Substitutions in a minibinder against a bacterial glyoxalase

Target, a bacterial glyoxalase: MKKKFDKIDHIAIQVKNVKDSLNWYLKNFKCEEIYSDDTWAFLRFNNTKLALVTNIQHPPHFAILDKKINSNQKNVVKHRDNSISKYISDLDGNFIELIKYED

Starting binder: QQAERLRALRRLLRRAQRQAARSSGDHKQFFEYLIQVMANALDEGEVTARQLERFQRLFDQAVKRAQ

Backbone model:
């Protein structure tokens, strides 16, 4: 039997200092640094990824893999890694990124 | 009420677009994300009071940080 639930690609939370928070997460959890710089970091967990961003750079959000979006739709953004995204919100204004990775 | 909320959303969207045009770097990027979410809500033709309140708060906070 095959379950067809949506996949969370990543969760993004806001932190005051990326380096301090990155070190705290690496110390307190079994996770792996994928990327970091002064403005953001990306951590791998078994079942998803966690982005640490500053409140200057990004609102908090989580991302869902969505194979249905395409570059012809309105409000779709193309990223440097050739992924495309569409940002929506829920009823309370929480940000959700619909993301698709291109081959 | 929905029409009034949509008019308020359009006004906020225009303000965010002006802020993005005057901003650079991370500040510009933040306004652009907010614009994307608001534009999608306008395209859907409906916005809740809770959504609009949060968009307004995020906009106000971003303006303060960009000063």
């Amino acid at each position: 039997m095959k379950k067809k639930f949506d996949k969370i690609d990543h969760i993004a939370i806001q932190v005051k200092n990326v380096k301090d928070s990155l070190n705290w997460y690496l110390k307190n959890f079994k996770c792996e640094e994928i990327y970091s710089d002064d403005t953001w970091a990306f951590l791998r967990f078994n079942n998803t990824k966690l982005a640490l961003v500053t409140n200057i750079q990004h609102p908090p959000h989580f991302a869902i893999l969505d194979k249905k979006i395409n570059s012809n739709q309105k409000n779709v953004v193309k990223h440097r890694d050739n992924s495309i995204s569409k940002y929506i919100s829920d009823l309370d204004g929480n940000f959700i990124e619909l993301i698709k990775y291109e081959d | 009420q929905q029409a009034e909320r949509l008019r308020a959303l359009r006004r906020l969207l225009r303000r965010a677009q002006r802020q993005a045009a005057r901003s650079s770097g991370d500040h510009k990027q933040f306004f652009e994300y907010l614009i994307q979410v608001m534009a999608n809500a306008l395209d859907e033709g409906e916005v809740t009071a809770r959504q609009l309140e949060r968009f307004q708060r995020l906009f106000d906070q971003a303006v303060k940080r960009a000063q």

All structures and binding outcomes here were computed predictions, and none was measured experimentally.

1. The substitution L34→T, in helix 2 of the binder, improved predicted binding over the starting design. Leucine had only grazed target F95, whereas the shorter, β-branched threonine rested against its ring. Binder Y33 also reached F95, and binder D26 gained contact with target I56, so the smaller residue may have let the helix settle more closely. This variant became the working design.

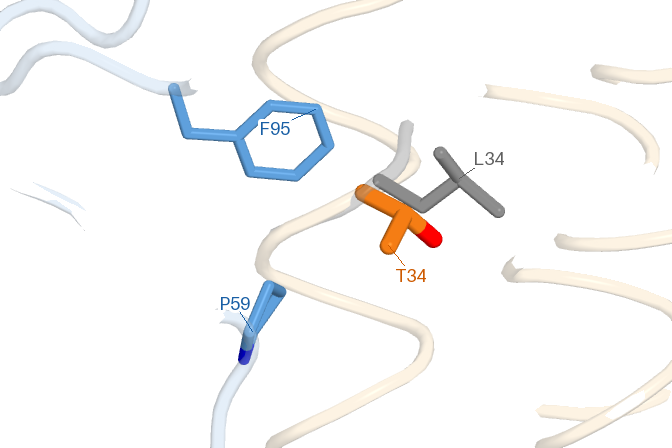
L34→T beside target P59 and F95, with the old side chain in gray, the new one in orange and target residues in blue. Each close-up shows one of several predicted models, with close polar atoms joined by dashes; the discussion ignores those that don't recur across predictions.

2. Q29→N in helix 2 and R50→K in helix 3 together reduced predicted binding, and neither was kept. Binder Q29 had lightly brushed target Q57 and H58, while binder R50 had formed a salt bridge with target D92. Lysine keeps the charge but has less reach than arginine, which may have mattered. The variant could not be placed reliably on the target, however, and neither substitution could be singled out.

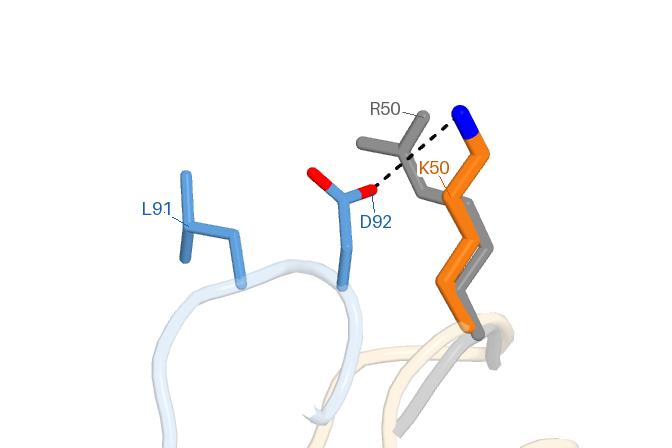
R50→K with target L91 and D92.

3. Q51→G, in helix 3, was predicted to be deleterious. The glutamine had hydrogen-bonded to target S89 and the backbone of target D90, while lying against D90 and L91. No dependable model of the new complex emerged, but glycine has no side chain to make those bonds and also tends to destabilize helices. Q51 stayed.

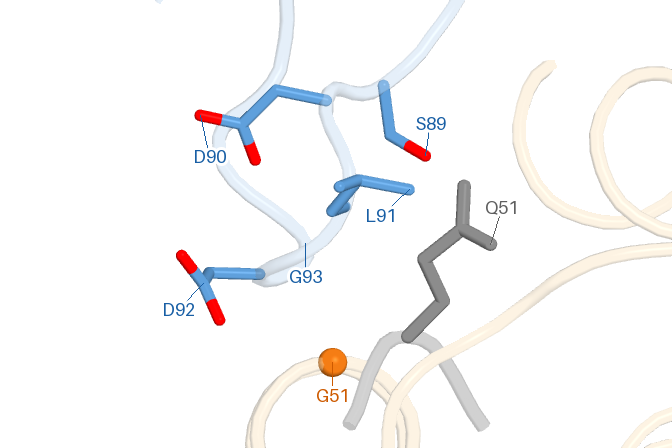
Q51→G alongside the target stretch from S89 to G93.

4. Predicted binding fell with T48→W, in the loop before helix 3, and F55→W, within that helix. Binder T48 had hydrogen-bonded to the backbone of target L91, and binder F55 had sat against target S89 and F95. Tryptophan may have been too bulky at either site, although the variant's position was too uncertain to show a clash. Both were dropped.

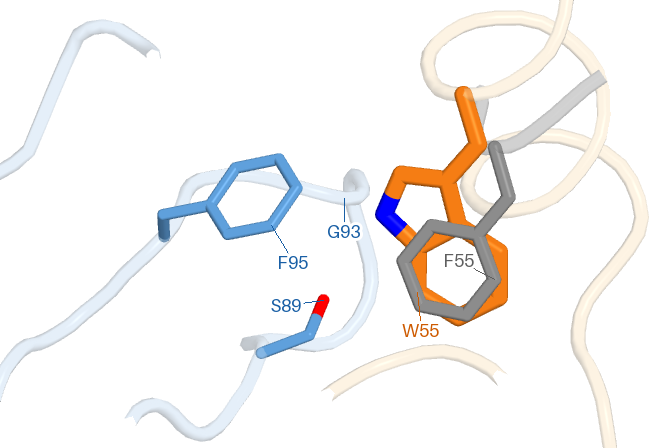
F55→W near target S89, G93 and F95.

5. Combining T34→V with Q51→R greatly reduced predicted binding, so the working design stood. Binder T34 had contacted target F95, and binder Q51 had bonded to target S89 and the D90 backbone. Valine is close to threonine in shape, whereas arginine is longer than glutamine, charged, and lacks its side-chain hydrogen-bond acceptor. That made position 51 a plausible cause, but there was no trustworthy structure and the effects were not separated.

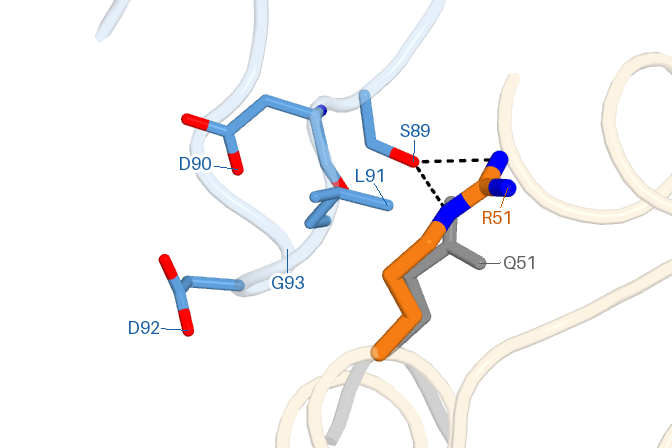
Q51→R with target S89, D90, L91, D92 and G93.

6. The helix 2 pair Q29→N and V37→I was predicted to be strongly deleterious and was discarded. Binder V37 had nestled among target Y87, I88 and F95, where the extra carbon of isoleucine might not have fitted. The new contacts could not be read with confidence, and Q29→N, near target Q57 and H58 and shared with variant 2, could also have contributed.

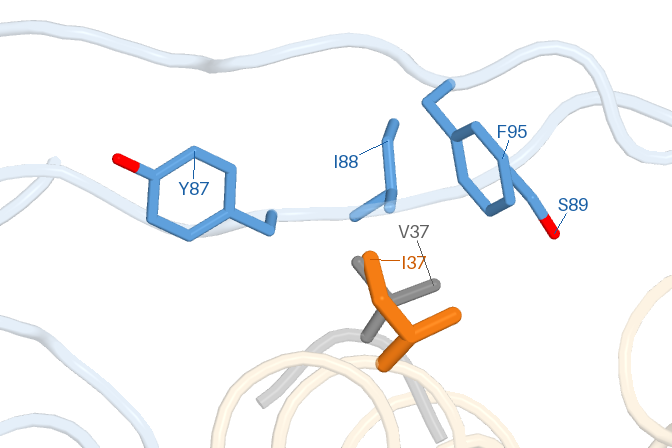
V37→I among target Y87, I88, S89 and F95.

7. On its own, D26→G in helix 2 reduced predicted binding. The aspartate had leaned on target loop residues T39, I56 and Q57, while glycine kept only a faint touch on I56 and Q57. Binder N40 gained contact with target K86, apparently too little to offset the missing side chain or the added flexibility. D26 was retained.

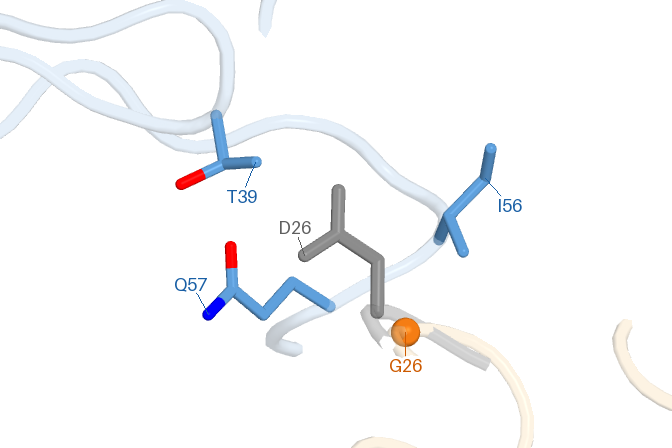
D26→G next to target T39, I56 and Q57.

8. With R54→F in helix 3, predicted binding dropped sharply. The arginine had lain against target G93 and hydrogen-bonded to its backbone. A phenyl ring cannot supply that bond and is probably a poor partner for exposed polar backbone, though the modelled complex was too uncertain to confirm this. The substitution was not kept.

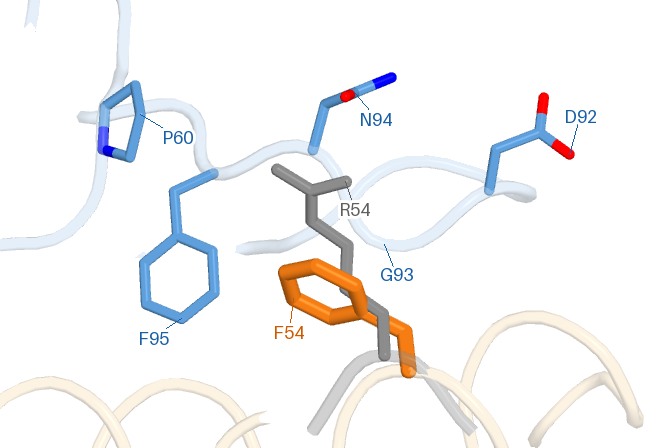
R54→F with target P60 and the stretch from D92 to F95.

9. D26→L together with R54→A was predicted to be deleterious, and both were left behind. Alanine could not reproduce the bond from binder R54 to the target G93 backbone, and leucine put a hydrophobic group where an acid had met target T39, I56 and Q57. Either might have been responsible, and no reliable arrangement of the two chains was obtained.

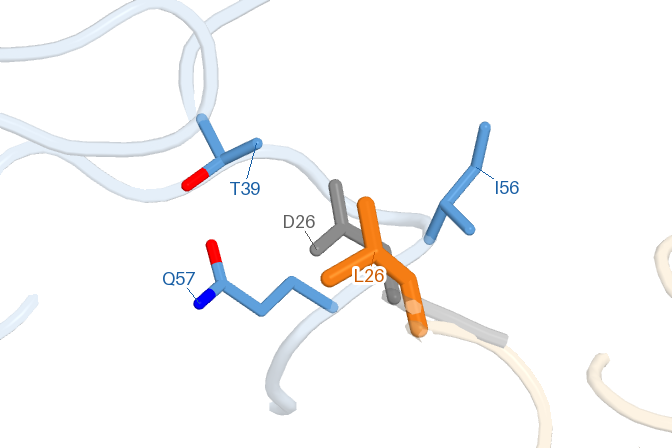
D26→L beside target T39, I56 and Q57.

10. D43→E, in helix 2, left predicted binding essentially unchanged. The longer acid preserved the hydrogen bond to target N75 and also reached target K74, while binder N40 gained contact with target K86 and a bond to the target Y87 backbone. The contacts did not explain why these additions brought no benefit. The working design kept D43.

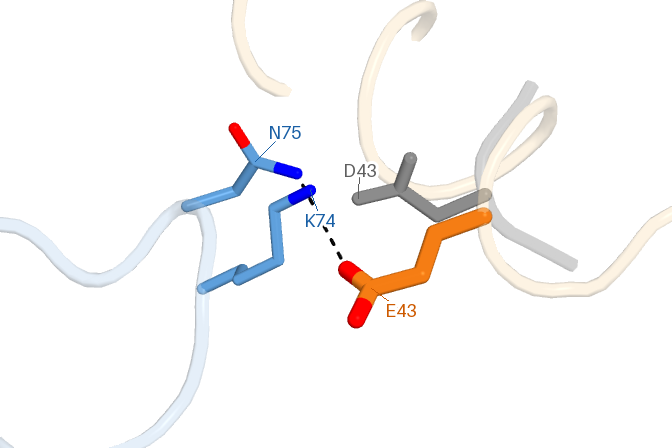
D43→E with target K74 and N75.

11. Y33→F and Q36→N, about a turn apart on helix 2, together improved predicted binding. Binder F33 kept the ring's contacts with target H58, P59, Y87 and F95, though not H61. Binder N36 still lay against target V77 and Y87, and its shorter amide now hydrogen-bonded to the backbone of target N75 and Y87. Nearby, binder A39 met target N75, and binder N40 bonded to the Y87 backbone and touched target I88, while binder T34 lost contact with F95. A closer polar fit along the target strand was a plausible explanation, but neither substitution was tested alone. Both entered the working design.

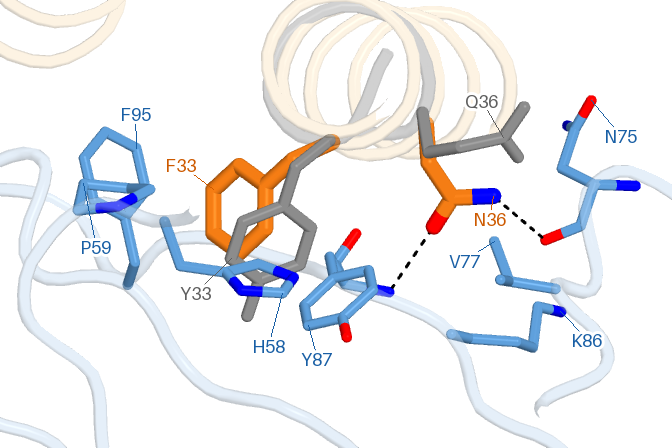
Y33→F and Q36→N with target H58, P59, N75, V77, K86, Y87 and F95.

12. The substitution D26→E was predicted to be neutral. In the working design, binder D26 now rested only on target T39. Glutamate kept that contact and added target I56, while binder Q29 lost its contact with target H58. The site seemed to tolerate an acid of either length, and D26 remained.

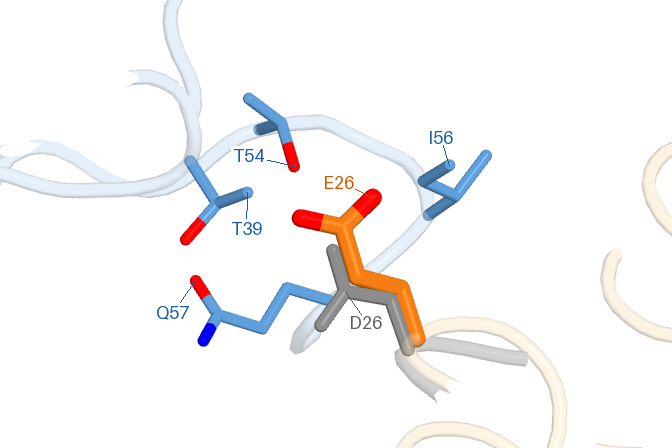
D26→E near target T39, T54, I56 and Q57.

13. A large reduction in predicted binding followed Q51→Y. Binder Q51 had been hydrogen-bonding to target S89 and to the backbone of both S89 and D90. A bulky, rigid phenol probably could not mimic the amide there, although the variant had no well-defined placement to inspect. Glutamine was again retained.

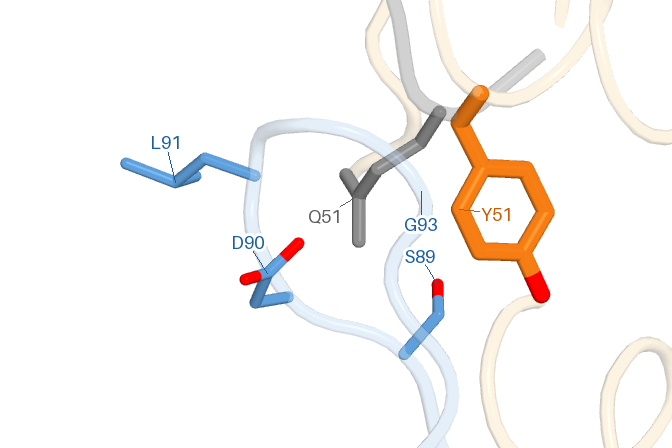
Q51→Y with target S89, D90, L91 and G93.

14. F30→M, in helix 2, was predicted to be beneficial and was carried forward. Phenylalanine had spanned the target loop from N55 to P59, whereas methionine contacted only I56. Binder Q29, N40 and R65 also lost contacts with target H58, I88 and I56, respectively. The contacts therefore did not account for the gain. One possibility was that a flexible hydrophobic chain suited this loop better than a rigid ring.

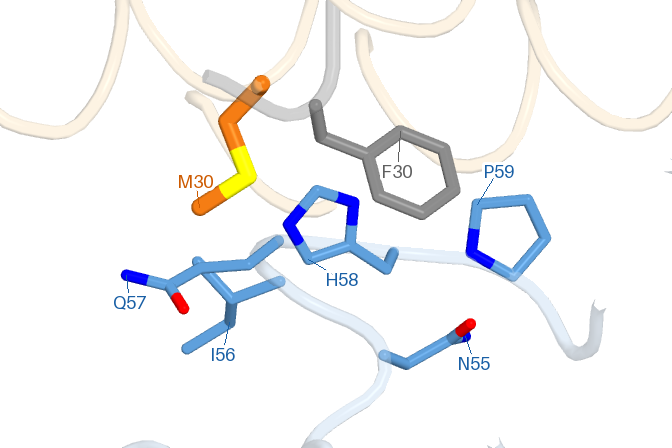
F30→M along the target loop from N55 to P59.

15. Predicted binding improved with Q19→A in helix 1 and R54→K in helix 3. Binder position 19 made no persistent target contact before or after, although alanine generally favors helices. Binder R54 had been lying against target G93 and F95, and lysine stayed on G93 while hydrogen-bonding to the target D92 backbone. Binder M30 also spread onto target N55, H58 and P59, and binder Q51 lost its bond to the target S89 backbone. The lysine's bond may have helped, but an indirect effect of A19 could not be excluded. Both joined the working design.

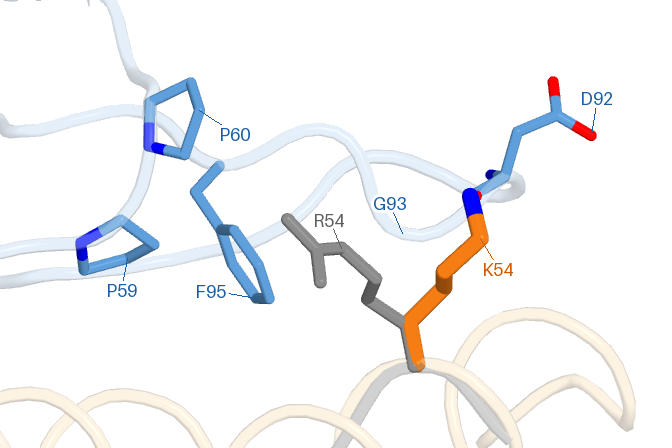
R54→K with target P59, P60, D92, G93 and F95.

16. D26→G paired with E53→R, in helix 3, was predicted to be strongly deleterious. Glycine gave up the contact that binder D26 had made with target I56, and binder M30 lost target H58 and P59, although binder Q51 regained its bond to the target S89 backbone. Neither residue at binder position 53 consistently touched the target. The loss at position 26 echoed variant 7, but the charge reversal might also have disturbed the binder itself. Neither was kept.

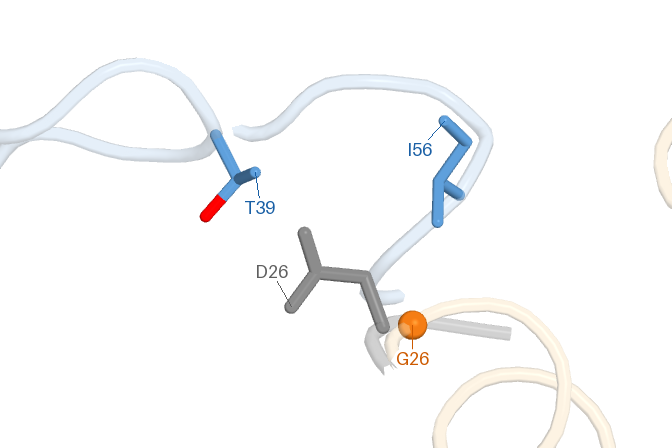
D26→G with target T39 and I56.

The best design overall was variant 15, carrying Q19→A, F30→M, Y33→F, L34→T, Q36→N and R54→K. Its predicted binding was greatly improved over the start, and its interface was modelled with confidence.

Final binder: QQAERLRALRRLLRRAQRAAARSSGDHKQMFEFTINVMANALDEGEVTARQLEKFQRLFDQAVKRAQ

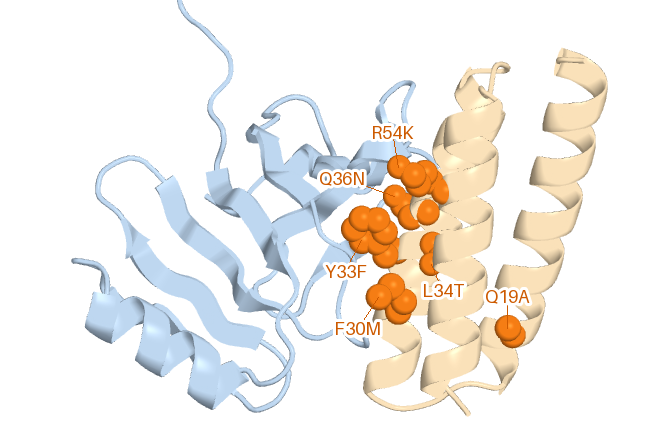
The whole final complex, with the target in pale blue, the binder in pale orange and side chains that differ from the start as orange spheres.

Against this target, the predictions favored a hydrophobic center of moderately sized side chains on binder helices 2 and 3. Binder F33, V37, F55 and L58 covered the patch around target P59, Y87 and F95. Methionine was preferred to phenylalanine at binder position 30, against the target's N55 to P59 loop, and threonine to leucine at position 34.

Around that center, they favored polar side chains able to bond to the target backbone: binder N36 and N40 at target Y87, binder T48 at target L91, binder K54 at target D92, and binder Q51 at target D90, where it also bonded to S89. Binder D43 and R50 supplied charges complementary to target K74 and D92, and either acid served at binder positions 26 and 43.

The predictions argued against glycine at binder position 26, replacing the glutamine at 51, and phenylalanine at 54. Extra bulk at 37, 48 or 55 and shorter side chains at 29 or 50 also warranted caution, although those were only tested in pairs.